# Minibinder swaps against an NlpC/P60 family protein

The target is an NlpC/P60 family protein from Comamonadaceae.

Target sequence: MGMDEMLRRAQAYVGLPYLDGEFDCADLAVKVQWELWDRLVTLPLHRRRPMGARGQAAQIRALRDELADRIEAPQTGCGVLLLTADDAGAELWHIGTVFQSAGETWVLHNSHALGSAHLQRLADLRRRGMRVEGFYQWREAL

Starting binder sequence: MTNVEIAEILQERAEKALGKPGGPKIYDIISTLLKMAKEADTEAEKKKLQRFIREAAKELKEVLR

The predicted pose of the binder on its target:
Amino acid sequence: MGMDEMLRRAQAYVGLPYLDGEFDCADLAVKVQWELWDRLVTLPLHRRRPMGARGQAAQIRALRDELADRIEAPQTGCGVLLLTADDAGAELWHIGTVFQSAGETWVLHNSHALGSAHLQRLADLRRRGMRVEGFYQWREAL
Amino acid sequence: MTNVEIAEILQERAEKALGKPGGPKIYDIISTLLKMAKEADTEAEKKKLQRFIREAAKELKEVLR
């Protein structure tokens, strides 16, 4: 499947609402892996996810190595972990899905700050203060 | 039985496995499949989910053994 076609399919997710407690950045990542690549990725259901940024960051760190393998360079279909800070300076962890097209790295992510799913260039996200923690190839859950 | 009905039964059983090695993982897998089963709207997706639900049931049986 061509890279331009995958980027076009990524556009279909743009505008899906961020619904706190129902459909966040992790839910979009799971949905996209399932629908585009038939890959079952599991993250804890919202009932088991900690409330608050610090708890969520700790959970992501603890599960990261169980659920994915770190890779050196971005590839279409890999996950990306992004770091930013809230108003209190606490580190916020954010999950996106990478799409490579025409020498550009694009990230599909469901943004709490923007209220919905967006497809943005990684370079633009960096300019807005997000830092790449790493790129990850998801392991299939079964 | 439907995929939803099977996955609900499996989730109930998986709650009993939460204290065992692998229990939280299989519980999360089954819970994810249940959510997907509730949202599935094509026969192709339902057949794919059926296969994954069967695999999850086998894994749960091993965790409960």

All structures and binding effects described here are computed predictions, and none has been measured.

## Helices 2 and 3 near target W34, D38 and L40

The first mutant carries E45→G and E55→D, both in helix 3 of the binder. In the starting design, E45 hydrogen bonds to target W34, while E55 only grazes target L142. With these swaps introduced, predicted affinity falls sharply, and the starting design remains the current lead. The mutant cannot be placed reliably on the target. Glycine removes the side chain that reaches W34 and tends to destabilize a helix, which may explain the loss, though the shorter acid at position 55 could contribute.

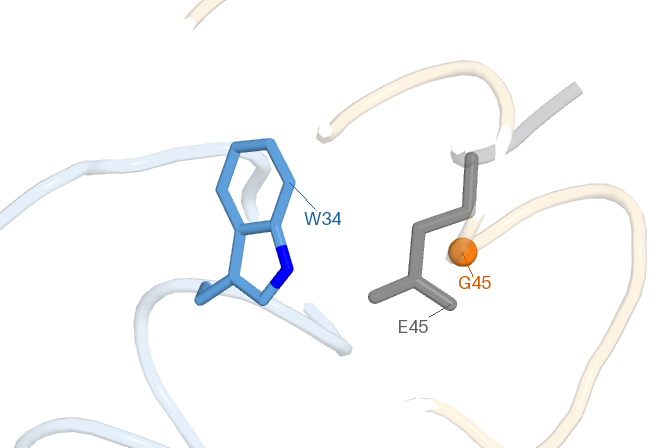
E45→G beside target W34, with the old side chain in gray, the new one in orange and the target in blue. Only one of the repeated predictions is pictured each time, with dashes for its possible hydrogen bonds; the discussion ignores those that don't recur across predictions.

The next mutant pairs T32→Q in helix 2 with F52→Y in helix 3. Binder T32 lightly brushes target V30 and the stretch from L40 to L43, and F52 rests against target W34 and L40. The prediction places this pair about level with the current lead, so neither swap is kept. Q32 lies against target T42 and hydrogen bonds to the backbone of V41. Y52 retains the ring packing and adds hydrogen bonds to target E140 and the D38 backbone. These bonds may only repay the cost of taking the polar groups out of water.

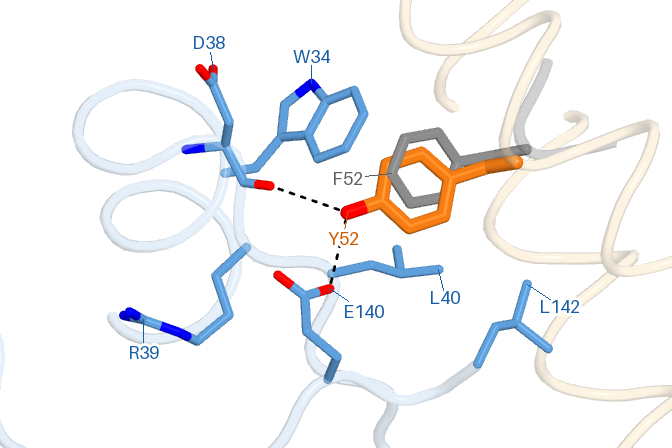
F52→Y among target W34, D38, L40 and E140.

I29→Y in helix 2 comes with K48→I in helix 3. Binder I29 sits against target T42, A141 and L142, while K48 lies on target W34 and forms a salt bridge with D38. Judged against the current lead, this mutant's modelled hold is far looser, and it is dropped. No dependable binding arrangement emerges. Isoleucine cannot supply the salt bridge, and tyrosine may be too large for position 29, but the two effects cannot be separated.

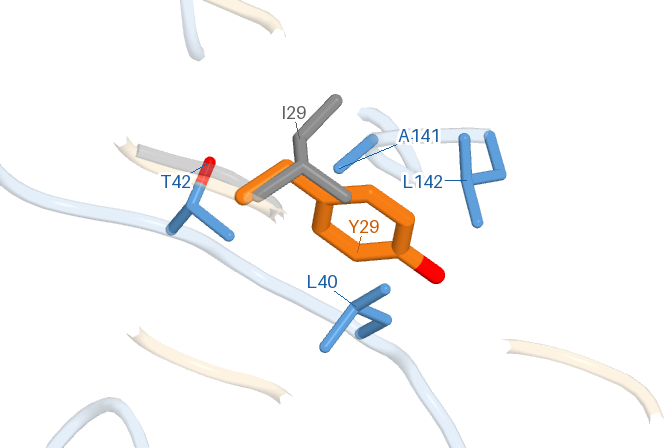
I29→Y laid onto the earlier design's pose, near target L40, T42, A141 and L142.

T32→K and K48→E alter the binder's lightly engaged threonine and the lysine that pairs with target D38. The computed binding call is a large loss, so the current lead stands. The mutant's position on the target is uncertain. A likely cause is that E48 puts a negative charge next to D38, turning attraction into repulsion. K32 may also be poorly suited to its largely nonpolar surroundings.

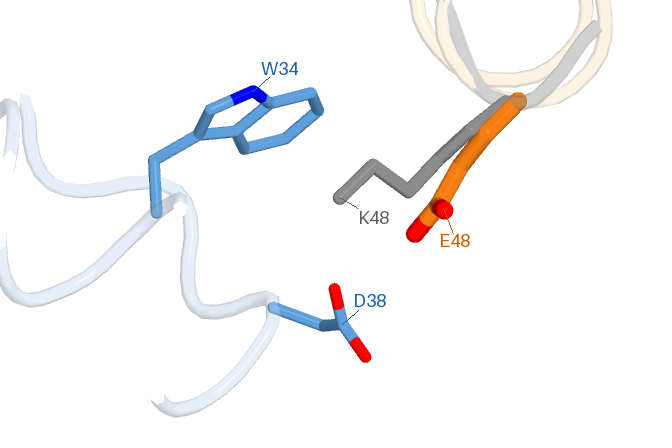
K48→E superimposed on the earlier design's pose, with target W34 and D38.

## Contacts with the target's C-terminal end and W34

Helix 2 next receives K25→N and I29→M. Binder K25 makes only glancing contact with target E66 and A141, whereas I29 packs against target T42, A141 and L142. This mutant's engagement is predicted to fade, and it is set aside. There is no trustworthy complex from which to read new contacts. The longer, more flexible methionine may fit less well beside the end of the target chain, and asparagine is a poorer helix former than lysine.

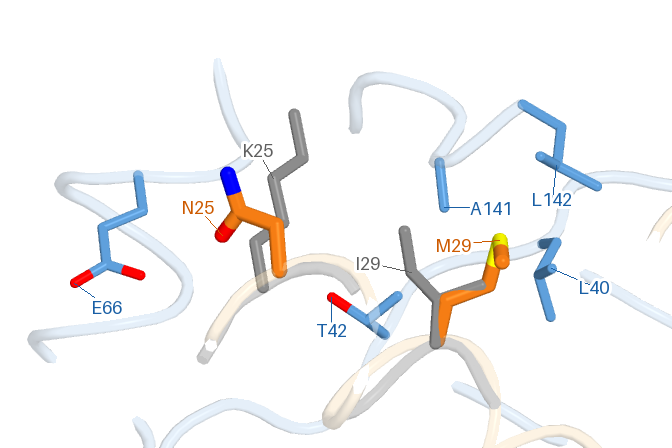
I29→M and K25→N with target T42, E66, A141 and L142.

M36→I in helix 2 is combined with E55→I in helix 3. Binder M36 touches target W34 and L40, and E55 hardly reaches target L142. In the prediction, this mutant performs better than the current lead and replaces it, carrying both swaps forward. I36 keeps the packing on W34 but not on L40, and I55 now settles against L142. Exchanging an acid for a hydrophobic side chain beside a leucine is a plausible source of the gain, although neither swap is tested alone.

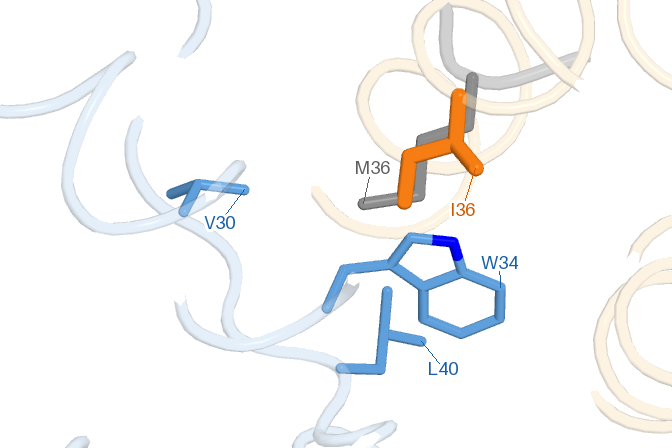
M36→I next to target V30, W34 and L40.

## Helix 2 along the target's loops

E15→L in helix 1 and D28→K in helix 2 replace two binder acids. E15 forms a salt bridge with target R47. D28 forms one with target R48, packs against L43 and P44, and hydrogen bonds to the L45 backbone. With both swaps in place, computed affinity falls, and the current lead is retained. L15 has no lasting contact, and K28 only skims target T42 and E66. Binder Y27 also loses its contacts with R47 and R48. Elsewhere, binder K48 gains a hydrogen bond to the target W34 backbone, and binder E39 is no longer close to the like-charged target E35. These changes apparently do not make up for removing acids from beside a positively charged stretch of the target.

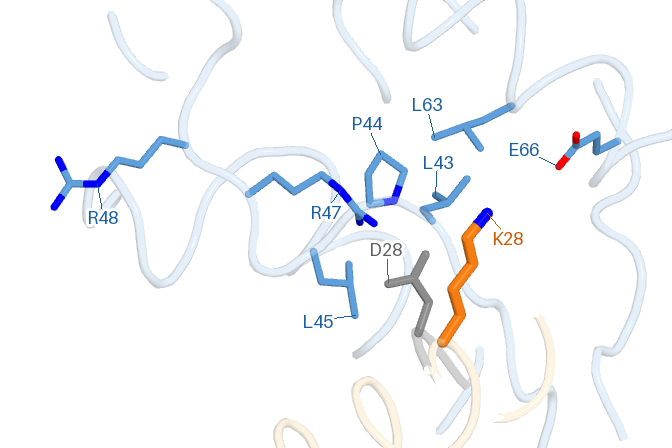
D28→K alongside target L43, P44, L45, R47, R48 and E66.

The following mutant has Y27→Q and K48→A. Binder Y27, in helix 2, lies against target L45 and R48 and hydrogen bonds to R47. K48 touches target W34 and holds D38 through packing, a salt bridge and a backbone hydrogen bond. Modelling puts the mutant far below the current lead, and both swaps are discarded. It finds no well-defined place on the target. Alanine lacks the reach and charge of lysine, and glutamine lacks the broad face of tyrosine, so separate parts of the interface probably weaken together.

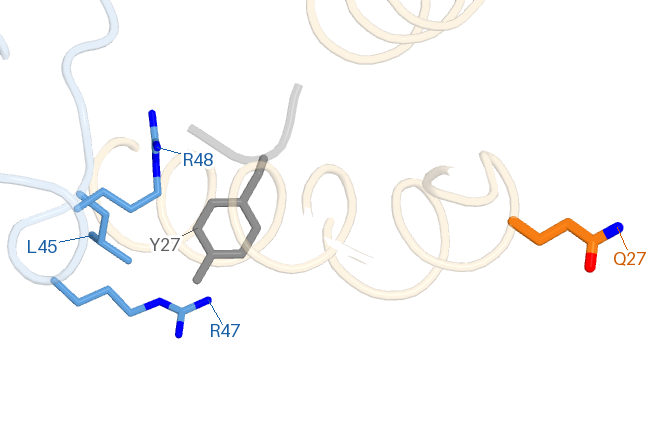
Y27→Q overlaid on the earlier design's pose, with target L45, R47 and R48.

K35→L and I36→F change neighbors in helix 2. Binder K35 forms a salt bridge with target D27 and a hydrogen bond to the E22 backbone, while I36 touches target W34. Compared with the current lead, the expected hold is neither firmer nor looser, and the swaps are not adopted. F36 reaches both W34 and L40 on the target, but L35 has no regular partner. Binder T32 and F52 also stop packing on target T42 and L142, respectively. The larger ring may roughly offset these losses.

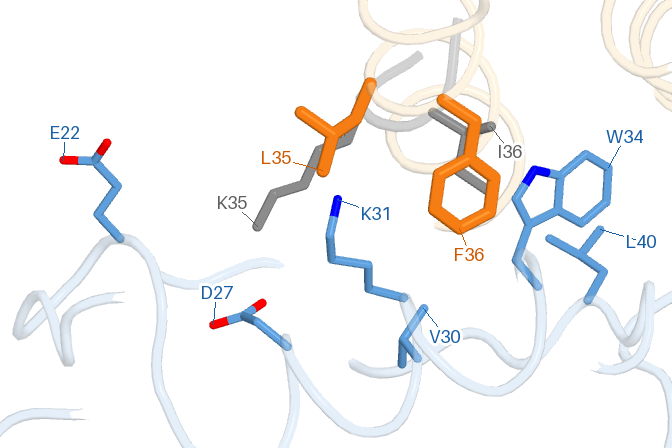
I36→F and K35→L with target E22, D27, W34 and L40.

S31→W is tried together with K35→N. Binder S31 is a small helix 2 residue lying against target L45, and K35 makes its polar contacts with target D27 and E22. The predicted verdict on binding is a heavy loss, leaving the current lead unchanged. The binder's placement is unresolved. Since K35 is lost at little net cost in the preceding mutant, crowding by tryptophan is the more tempting explanation, though asparagine may carry its own penalty.

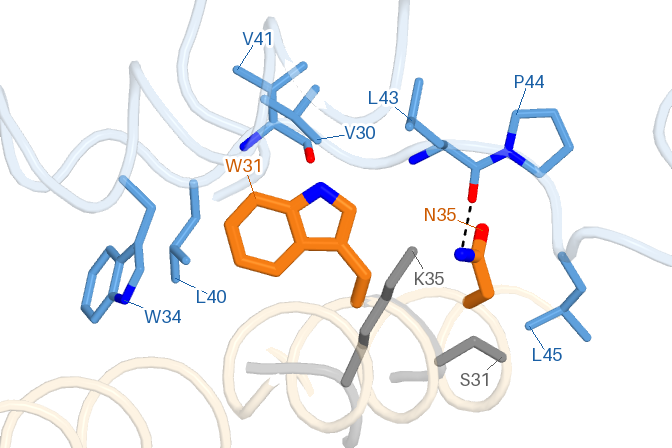
S31→W and K35→N near target V30, W34, L40, L43 and L45.

I29→A in helix 2 arrives with K46→Y in helix 3. Binder I29 contacts target T42, A141 and L142, and K46 has no consistent contact with the target. Modelled engagement intensifies, and this mutant becomes the current lead with both swaps. A29 still touches L142, while Y46 stays out of contact. Binder P24 and Y27 now pack against target H46, and D28 hydrogen bonds to its backbone. In exchange, binder E15 loses target R47, and Y27 loses R47 and R48. A smaller residue at position 29 may let helix 2 settle toward H46. That fits the losses seen with tyrosine and methionine there, but an indirect effect of Y46 cannot be excluded.

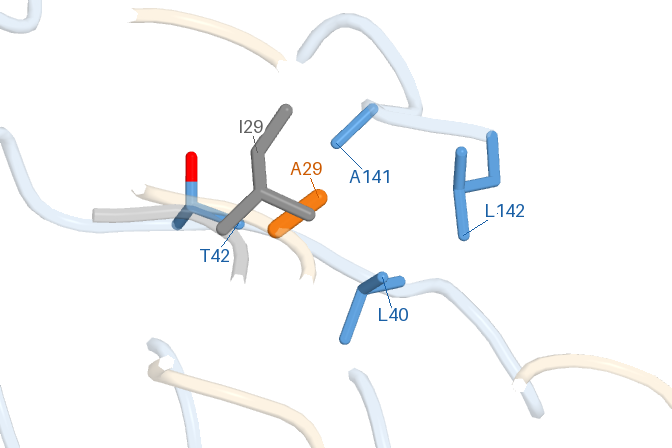
I29→A facing target L40, T42, A141 and L142.

## The side chains surrounding target W34

I36→R and I55→L replace the binder isoleucines that rest on target W34 and L142, respectively. With this pair introduced, expected affinity drops steeply, and the current lead stays. The complex is too uncertain to show new contacts. Arginine brings a charge to a largely hydrophobic patch, and leucine changes the shape presented to L142, so either could contribute.

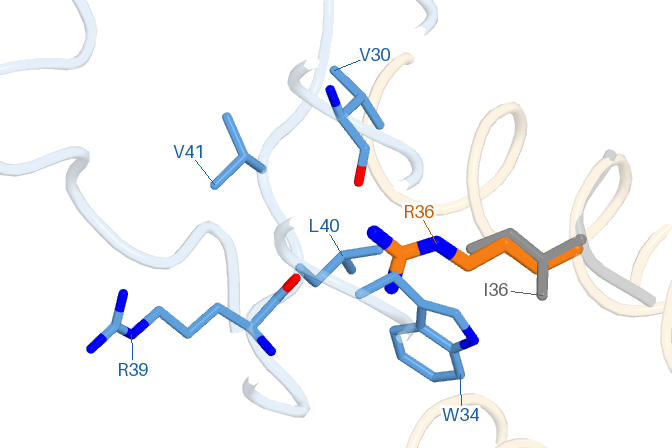
I36→R placed on the earlier design's pose, with target V30, W34, R39, L40 and V41.

E45→Y and K48→V both fall in helix 3. Binder E45 hydrogen bonds to target W34. K48 packs on target W34 and D38, bonding to the backbone of the first and forming a salt bridge with the second. The calculation ranks this mutant far beneath the current lead, and it goes no further. No clear binding mode is found. The polar contacts at the edge of W34 seem hard to replace with hydrophobic bulk, in keeping with the other mutants at these positions.

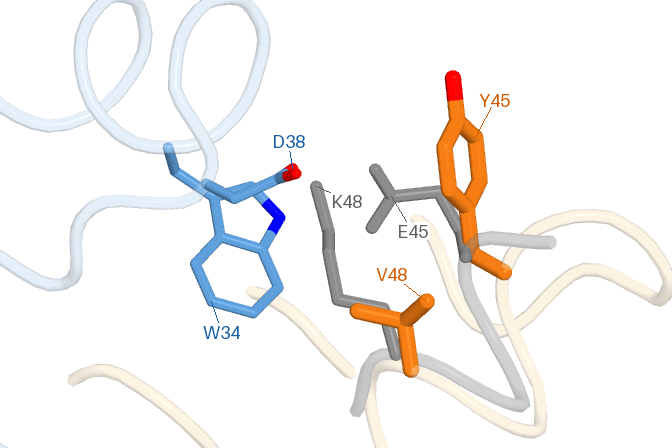
K48→V and E45→Y mapped onto the earlier design's pose, beside target W34 and D38.

I36→R is next paired with T42→S. Binder I36 lies on target W34, while the binder's own T42 sits in a loop without a stable target contact. Relative to the current lead, the predicted hold is much looser, and the mutant is rejected. It cannot be positioned with confidence. Arginine is the only change at a contact position, but serine could alter the loop leading into helix 3, so the cause remains open.

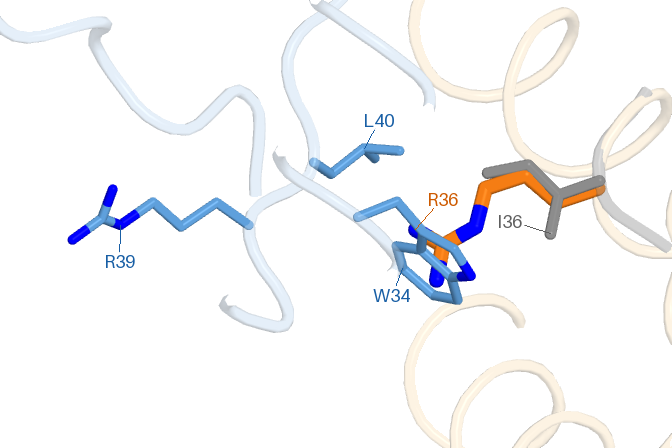
I36→R set on the earlier design's pose, near target W34, R39 and L40.

Another mutant joins I36→R with K61→E. Binder I36 again starts against target W34, and K61, in helix 3, has no persistent target partner. The computed call is a gain in binding, and both swaps enter the current lead. R36 packs on W34, as arginine often does on aromatic rings, and E61 makes no lasting contact. Binder T32 and F52 lose their packing on target T42 and L142, respectively. The contacts do not explain why this pairing differs from the other R36 mutants. E61 might balance the added positive charge, but arginine alone cannot be credited.

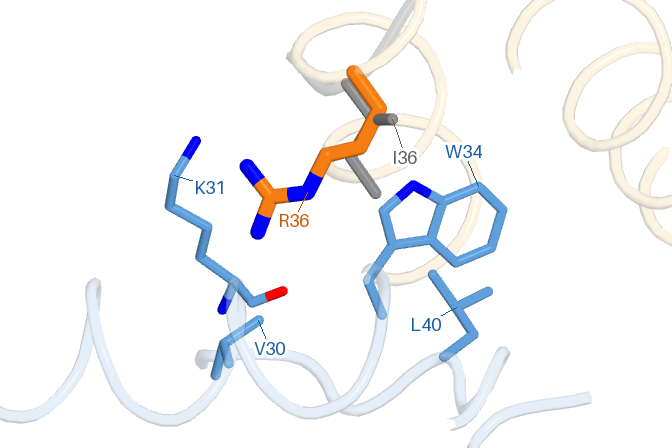
I36→R with target V30, K31, W34 and L40.

Helix 3 then takes Q50→E and F52→R. Binder Q50 has no regular contact with the target, and F52 lies against target W34 and L40. This mutant is predicted to perform about on par with the current lead and is not taken up. E50 remains unengaged. R52 keeps the packing on W34, gives up L40, and adds a salt bridge with target E140 and a hydrogen bond to the D38 backbone. Binder E39 gains a salt bridge with target K31 but also approaches the like-charged E35. Binder D28 and I55 lose their packing on target T42 and L142, respectively. The new polar contacts and the lost packing appear to cancel.

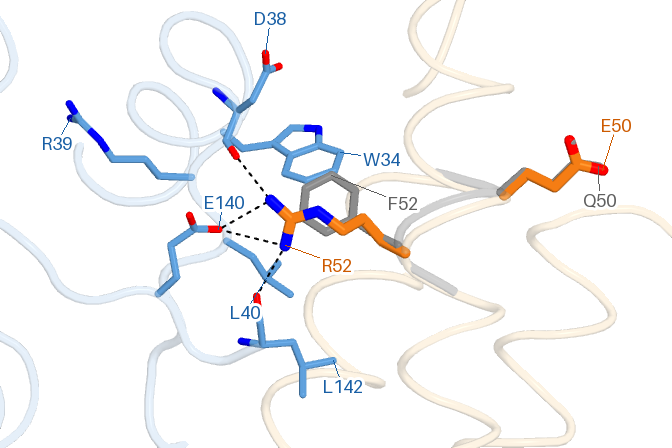
F52→R and Q50→E with target W34, D38, L40, E140 and L142.

## The whole interface

The best design overall is the lead reached with I36→R and K61→E. It differs from the start by I29→A, M36→R, K46→Y, E55→I and K61→E. It is predicted to bind far better than the starting design, and its interface is modelled with confidence.

Final binder sequence: MTNVEIAEILQERAEKALGKPGGPKIYDAISTLLKRAKEADTEAEYKKLQRFIRIAAKELEEVLR

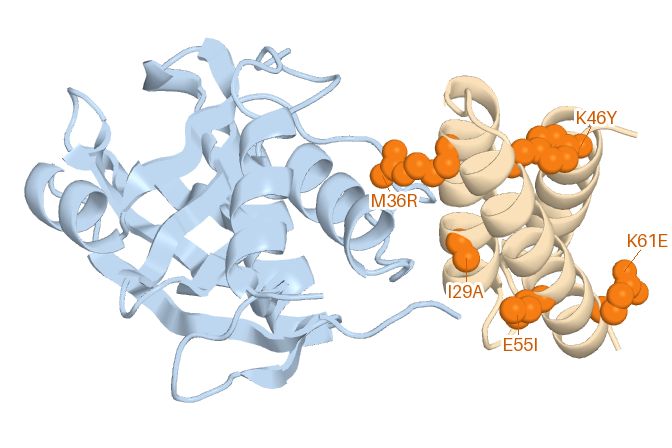
The whole final complex, with the target in pale blue, the binder in pale orange and the side chains that differ from the start as orange spheres.

The predictions favor a binder that covers target W34 and L40 with hydrophobic side chains, here L33, L49 and F52, and edges that patch with polar ones. Binder E45 hydrogen bonds to W34, and the long, positive K48 lies across it to reach target D38. Every mutant that replaces either residue fares far worse, although each carries a second swap. Binder position 36 accepts several side chains that can lie on W34, with arginine favored only alongside E61 among the pairings tried.

Beside target L142, the favored designs have a small residue at binder position 29 and a hydrophobic isoleucine at 55. Along the target loop from T42 to H46, they keep P24, an aromatic Y27, a small S31 and an acidic D28 that hydrogen bonds to the loop's backbone. Binder K35 pairs with target D27, but appears replaceable when F36 accompanies the change.

The predictions argue against bulky residues at binder positions 29 and 31, a positive charge at 28, and the loss of E45 or K48. Extra polar contacts from positions 32 and 52 bring no clear predicted benefit in the combinations tried.